Changes to a minibinder against a Panagrolaimidae ubiquitinyl hydrolase 1

Target, ubiquitinyl hydrolase 1 from Panagrolaimidae (possibly a single domain): MSSSRIPECNLYHEKQEKQMCLLHAINNLLQKRVFNKEDLDKICLMLNDKYWFNPHRSMLGLGNYDVNVLMTALLEQNLSVTWFDNRLRADSIVTNKIVGYIFNTQASLLWYYLTKGRHWFAVLKTSDGKYYNLDSKLPRPKLIEDFHDFVNDHLDKGNELLLVTKPEDADSCIIKRNSK

Starting minibinder: QNPVALRKLREAVRAGDPEVILGHLPNGPDEPDRYSIIFWTGNTAHMVKFTSDDPELLEIYERLKARLQ

In silico complex, binder last:
């Protein structure tokens, strides 16, 4: 029974502390602790110049750890973020141009009550071509058996997918069909 | 500085009013203020970062800020 060979030696994974799944998704995608809570609170305060005033913590989760904070954090790392059109399928993704994947899921009714909102997690492709779910609710990275089915199932459930790329790859990370 | 994002910002501004999120972080006494312009081309977000000693980008920032008000 040696089927437990997981490429964990190359994967950084933060297990969730409550109310911080956004932070963990970002760091898990970046594969090291780049941001802490104070860094994300600072981003939120920076953006408040236009939205609403918010202290360092938001128990509602909407203003401080919204997609705008996540996108800003990734953009600060000189990456680009593309919102994937949920009418497309996973086979439209040019996977060798993707740095990482961010999913946003609506919590189940019970989980929504406990977490007060949406859940964020990262997925990475490792050098052996396998995909791992780095969800901070998991005790360790979990192999995704069929990445295309995984993506399409999430899209069918109405969940959101963000493609994270280097800036030069952003315009070419989705296969264009009759786009002209 | 991200040269791809900077070029795209200049193109978007010339083409009209891009949707933006503007950021401003006052720094401590030893550093100039930090600014950011986040904007979209299609479904893709980009960011240009600059400091208060960049007059061209600060002018663009203030013009975009005025449009949001």
């Amino acid at each position: 029974m040696s089927s437990s060979r997981i490429p964990e030696c190359n994967l950084y994974h933060e297990k969730q502390e409550k109310q911080m799944c956004l932070l963990h998704a970002i760091n898990n995608l970046l594969q090291k602790r780049v941001f802490n809570k104070e860094d994300l609170d600072k981003i939120c305060l920076m953006l408040n110049d236009k939205y609403w005033f918010n202290p360092h913590r938001s128990m509602l989760g909407l203003g401080n750890y919204d997609v705008n904070v996540l996108m800003t954090a990734l953009l600060e790392q000189n990456l680009s973020v593309t919102w994937f059109d949920n009418r497309l399928r996973a086979d439209s993704i040019v996977t060798n141009k993707i740095v990482g994947y961010i999913f946003n899921t609506q919590a189940s009714l019970l989980w929504y009550y406990l977490t007060k909102g949406r859940h964020w997690f990262a997925v990475l492709k490792t050098s052996d071509g396998k995909y791992y779910n780095l969800d901070s609710k998991l005790p360790r990275p979990k192999l995704i058996e069929d990445f295309h089915d995984f993506v399409n199932d999430h899209l069918d459930k109405g969940n959101e997918l963000l493609l994270v790329t280097k800036p030069e790859d952003a315009d070419s990370c989705i296969i264009k069909r009759n786009s002209k | 500085q991200n040269p791809v994002a900077l070029r795209k910002l200049r193109e978007a501004v010339r083409a009209g009013d891009p949707e933006v999120i503007l950021g401003h972080l006052p720094n401590g006494p030893d550093e100039p203020d930090r600014y950011s312009i986040i904007f979209w081309t299609g479904n893709t977000a980009h960011m240009v970062k600059f400091t208060s000693d960049d007059p061209e980008l600060l002018e663009i920032y203030e013009r975009l800020k005025a449009r949001l008000q």

All structures and binding changes described here were predicted by computation, not observed in experiments.

1. As a result of Lys8Arg, Leu22Phe, Ile38Arg and Tyr61Phe in the binder, predicted affinity decreased. Arg8 kept the salt bridge to target Asp171, Phe22 reached target Tyr51, and Phe61 made no steady contact. On strand 2, Ile38 had packed against the target's helical Thr72 and Leu75, whereas Arg38 hydrogen-bonded to Thr72 and lay against Leu75. A charge beside that leucine may have been costly, though no change was tested alone. The starting design remained the current lead.

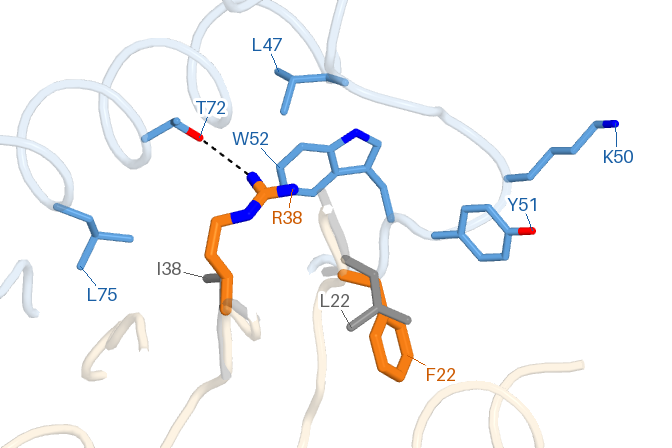
Ile38Arg and Leu22Phe near target Tyr51, Thr72 and Leu75, with old side chains gray, new ones orange and target residues blue. In every panel, a dashed line is a polar contact in that particular model; the description keeps to bonds found in a majority of the models.

2. Leu22Arg, Thr41Tyr, Thr44Ser and Ala66Lys rendered the binder less potent at binding the target in the model. Arg22 packed on target Tyr51, Ser44 preserved the hydrogen bond to target Thr82, Tyr41 only grazed the target, and Lys66 stayed clear. However, binder Ile38 lost target Thr72, and binder Asn43 lost its packing and a hydrogen bond with target Trp83. These losses may explain why the mutant fell behind.

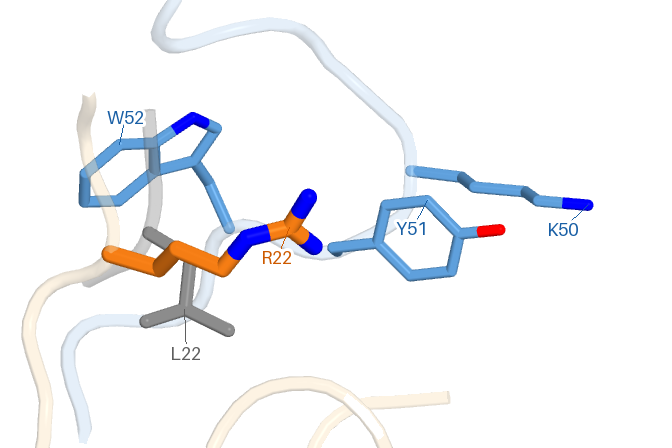
Leu22Arg beside target Lys50, Tyr51 and Trp52.

3. Versus the current lead, the Ala45Ile mutant was predicted to be the weaker binder. Ala45, on strand 3, paired backbone to backbone with target Val81. Isoleucine kept that bond and added packing against target Met71, Leu75 and Val81. Extra hydrophobic contact often helps, so the decline suggested that a branched side chain crowded this spot. Alanine stayed.

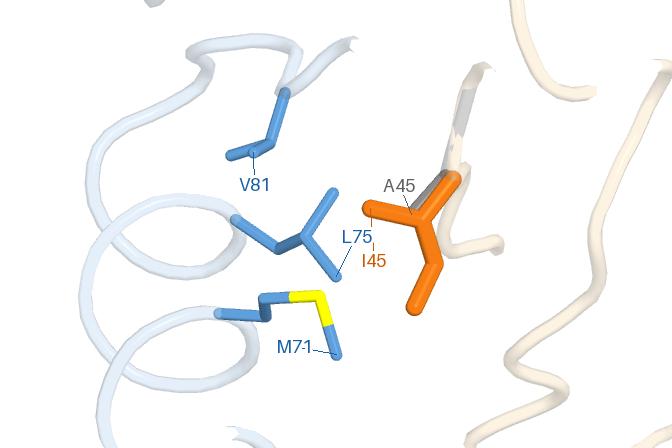
Ala45Ile with target Met71, Leu75 and Val81.

4. What Ala5Val produced was tighter predicted binding. Ala5, on helix 1, had made no steady contact, but valine reached target Pro167, probably covering some of its nonpolar ring. Elsewhere, binder His46 gained a hydrogen bond to target Ser80, while binder Asn43 gave one up at target Trp83. This mutant became the current lead.

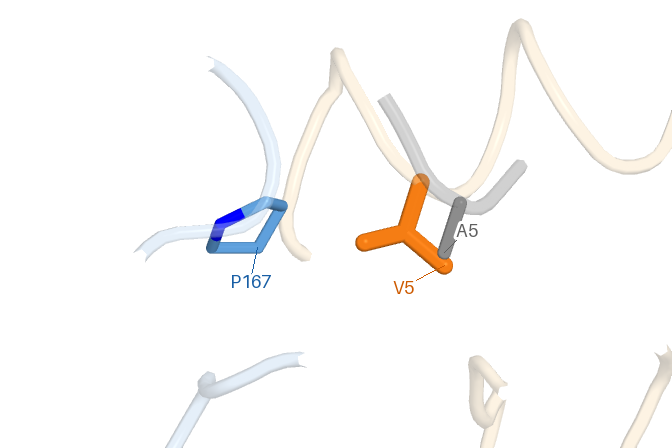
Ala5Val next to target Pro167.

5. The mutant with Trp40Phe, Asn43Ile, Met47Leu and Gln69Ile was computed to bind less tightly than the current lead. Phe40 still packed on target Met71, and Ile69 made no steady contact. Ile43 kept the backbone bond to target Trp83 but shifted its packing to Thr82. Leu47 held target Leu75 and Glu76 without reaching Thr72, as methionine had. The smaller ring or the altered loop packing could have been responsible, and none of the changes was kept.

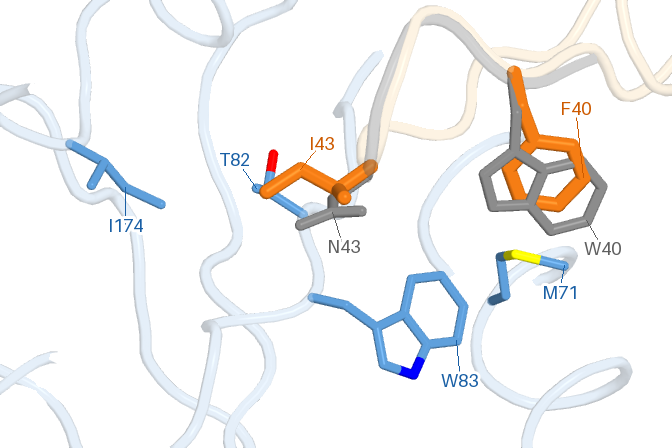
Asn43Ile and Trp40Phe with target Met71, Thr82 and Trp83.

6. With Val5Ala, Ile21Leu, Leu25Arg and His46Tyr, predicted affinity held roughly steady. Position 5 lost its contact with target Pro167, Leu21 packed on target Trp52 and Asn68, and Arg25 found no partner. On strand 3, Tyr46 traded the histidine's hydrogen bond for packing on target Ser80, Pro167 and Ala170. Since Val5 had helped on its own, the new packing may have offset its removal. The current lead was unchanged.

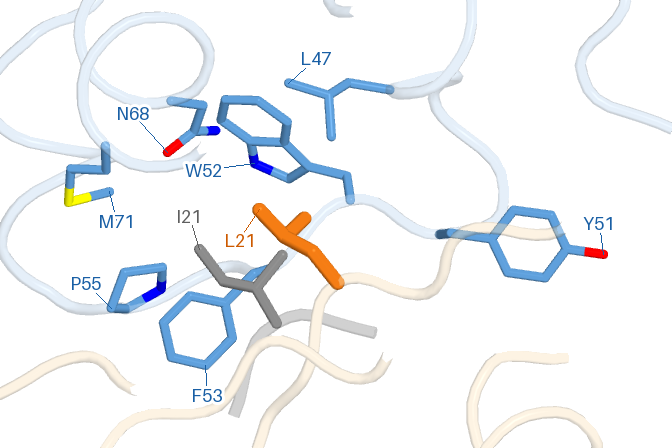
Ile21Leu near target Trp52, Phe53 and Asn68.

7. Glu19Pro, Val20Ala, Asn43Arg and His46Tyr together made the binder more potent in the prediction. Unlike the glutamate, Pro19 packed on the target's loop residues Phe53 and Pro55, while Ala20 only brushed the target. Arg43 retained the backbone bond and packing with target Trp83 and added a salt bridge to Asp85, despite the like charge of target Arg87 nearby. Tyr46 again covered target Ser80, Pro167 and Ala170, now with binder Val5 present. Charge pairing and ring packing could both have contributed, and all four changes entered the current lead.

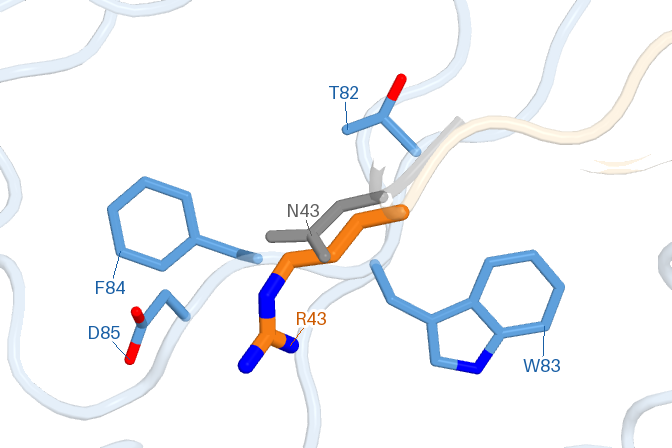
Asn43Arg alongside target Thr82, Trp83, Phe84 and Asp85.

8. Compared with the current lead, the Ala45Gln mutant was a far weaker binder in the model. Glutamine kept the alanine's backbone pairing with target Val81 and its packing on Met71 and Leu75, and gained a backbone hydrogen bond to target Ser80. Binder Trp40, however, lost contact with Met71. As with isoleucine, size seemed to be the problem, perhaps compounded by a polar amide in nonpolar surroundings. The change was dropped.

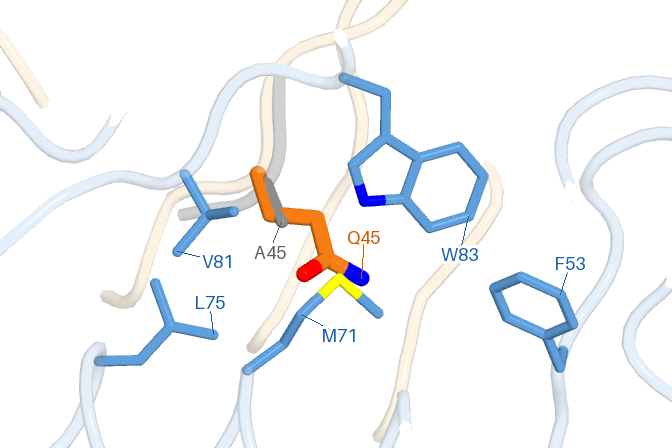
Ala45Gln among target Met71, Leu75, Val81 and Trp83.

9. Lys8His, Pro19Tyr, Thr44Ser and Tyr46Ile produced much weaker predicted binding. The model could not place this mutant on the target with confidence, so its contacts offered no explanation. In the current lead, these positions supplied the salt bridge to target Asp171, packing on Phe53 and Pro55, the hydrogen bond to Thr82, and packing around Pro167. Disturbing them all together may have been too much, and the original residues were retained.

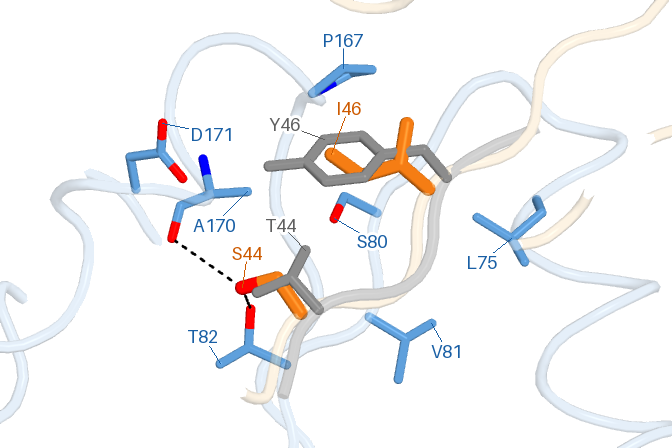
Thr44Ser and Tyr46Ile with target Ser80, Thr82, Pro167 and Ala170.

10. The mutant carrying Ile21Lys, Ala45His, Leu64Phe and Gln69Arg was expected to bind far less tightly than the current lead. Lys21 gave up the isoleucine's packing on target Leu47, and positions 64 and 69 remained off the interface. His45 reached target Trp83 as well as Met71 and Leu75, while binder Trp40 again lost Met71 and binder Pro19 lost target Pro55. The result fitted crowding at position 45, although Lys21 may have shared the blame. The mutant was set aside.

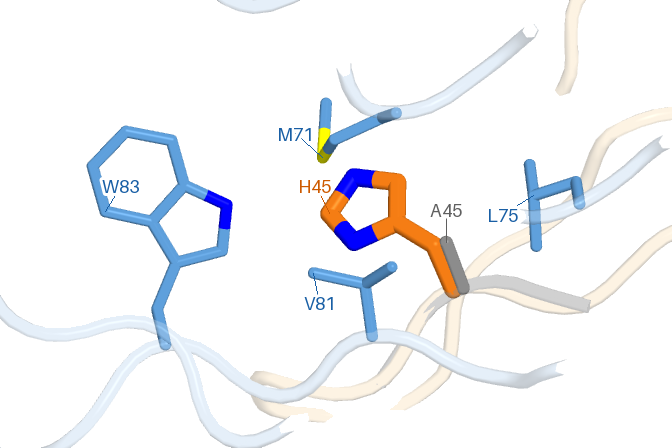
Ala45His with target Met71, Leu75, Val81 and Trp83.

11. As a result of Glu11Asp, Gly23Ile, Thr41Val and Met47Leu, computed affinity increased. Asp11 and Val41 made no steady contact, and binder Leu47 packed on target Leu75 and Glu76 just as methionine had. On strand 1, Gly23 had scarcely reached the target's helical Met46, but Ile23 packed against it, joined by binder Leu25. This new hydrophobic patch was a plausible source of the gain, though it was not tested separately. The mutant became the current lead.

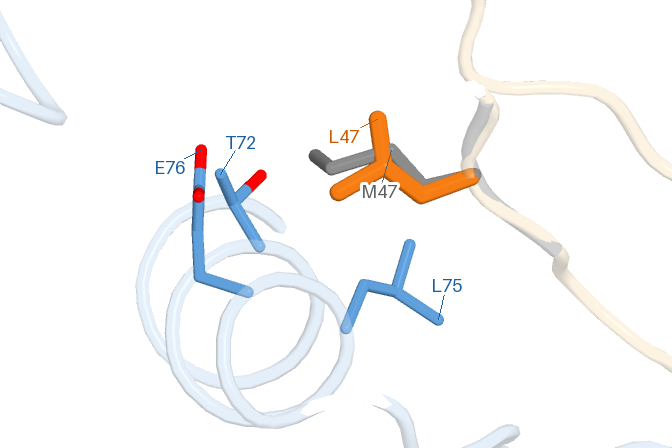
Met47Leu with target Thr72, Leu75 and Glu76.

12. Leu25Phe, Trp40Val, Lys49Asn and Gln69Ile left the binder less potent by prediction. Phe25 still packed on target Met46, and Ile69 had no steady partner. Trp40 had spanned target Phe53, Asn54, Pro55 and Met71, whereas the small valine touched Leu60 and Leu62 instead. Asn49 lost the lysine's salt bridge to target Glu76. Binder strand 1 gained backbone bonds to target Tyr51 and Phe53, but these apparently did not compensate, and the current lead stood.

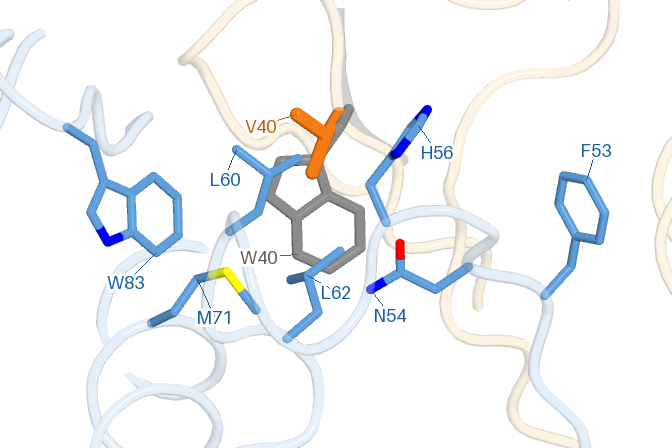
Trp40Val with target Phe53, Asn54, Leu60, Leu62 and Met71.

13. Versus the current lead, the Leu68Tyr mutant was predicted to be an about equally good binder. Neither side chain at this helix 2 position made steady target contact, which probably explained the indifference. Binder Ile21 slipped off target Leu47 without evident cost. Leu68 was kept.

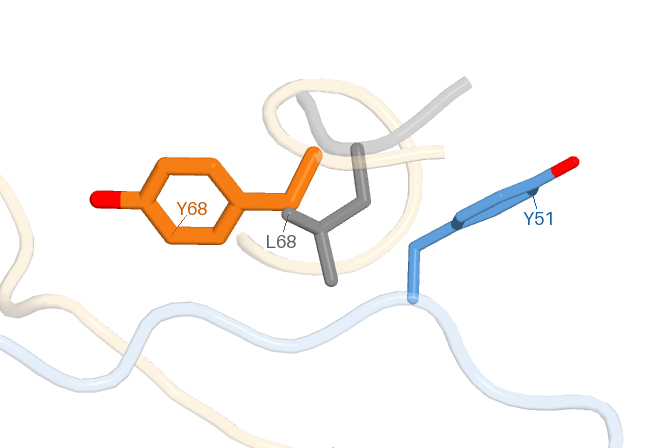
Leu68Tyr with target Tyr51.

14. What Leu47Tyr produced in the model was weaker binding. Tyrosine packed on the same target residues as leucine, Leu75 and Glu76, but neighboring binder Lys49 lost its salt bridge to Glu76. The bulky ring may have disturbed that charge pair, so leucine stayed.

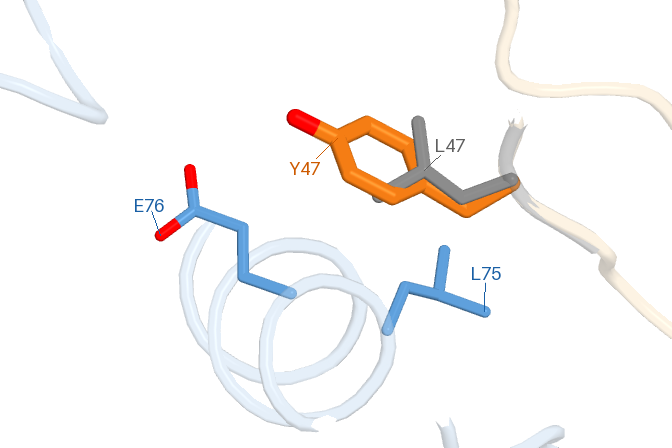
Leu47Tyr against target Leu75 and Glu76.

15. The Leu47Met mutant was computed to bind about as tightly as the current lead, which was retained. Both side chains packed on target Leu75 and Glu76, so either seemed to suit the site. This reversal also suggested that the gain in mutant 11 had come from its other changes.

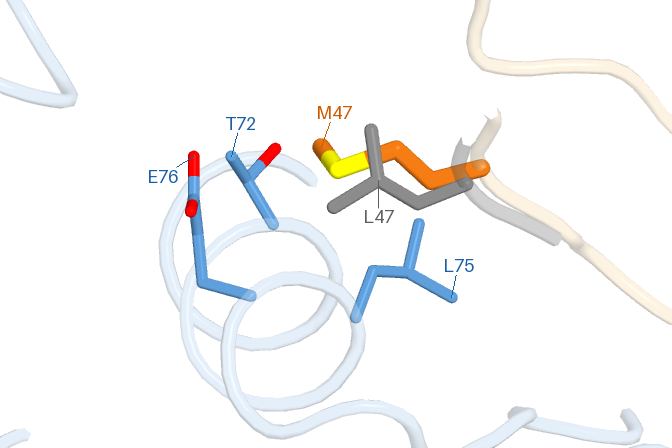
Leu47Met with target Thr72, Leu75 and Glu76.

The best design was mutant 11, with a confidently modelled interface and far stronger predicted binding than the start. It carried Ala5Val, Glu11Asp, Glu19Pro, Val20Ala, Gly23Ile, Thr41Val, Asn43Arg, His46Tyr and Met47Leu.

Final sequence: QNPVVLRKLRDAVRAGDPPAILIHLPNGPDEPDRYSIIFWVGRTAYLVKFTSDDPELLEIYERLKARLQ

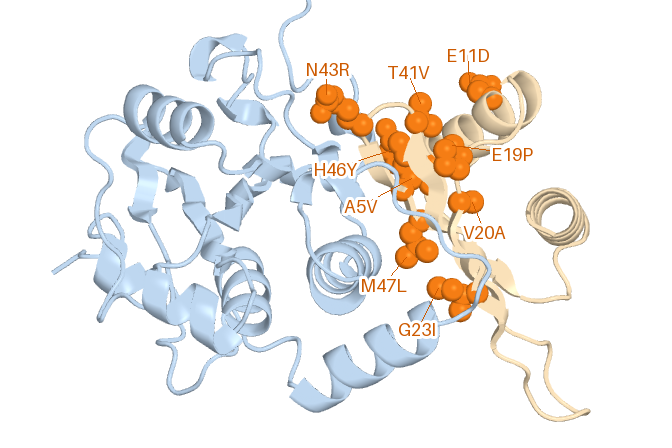
The final complex, with the target pale blue, the binder pale orange and side chains that differ from the start as orange spheres.

Against this target, the predictions favored backbone pairing of binder positions 43 and 45 with target Trp83 and Val81, a small alanine at 45, and Thr44 hydrogen-bonding to target Thr82. Around that core they favored nonpolar packing: Val5 and Tyr46 on target Pro167, Pro19 on Phe53, Ile23 and Leu25 on Met46, Ile38 on Leu75, and the broad Trp40 ring between Phe53 and Met71. Leucine or methionine served at 47. Positive side chains at 8, 43 and 49 met target Asp171, Asp85 and Glu76.

Only the preferences at 5, 45 and 47 rested on single changes; the rest were inferred from contacts and combined mutants. The clearest things to avoid were a larger residue at 45 and tyrosine at 47, and, less certainly, a charge at 38 or a smaller side chain at 40.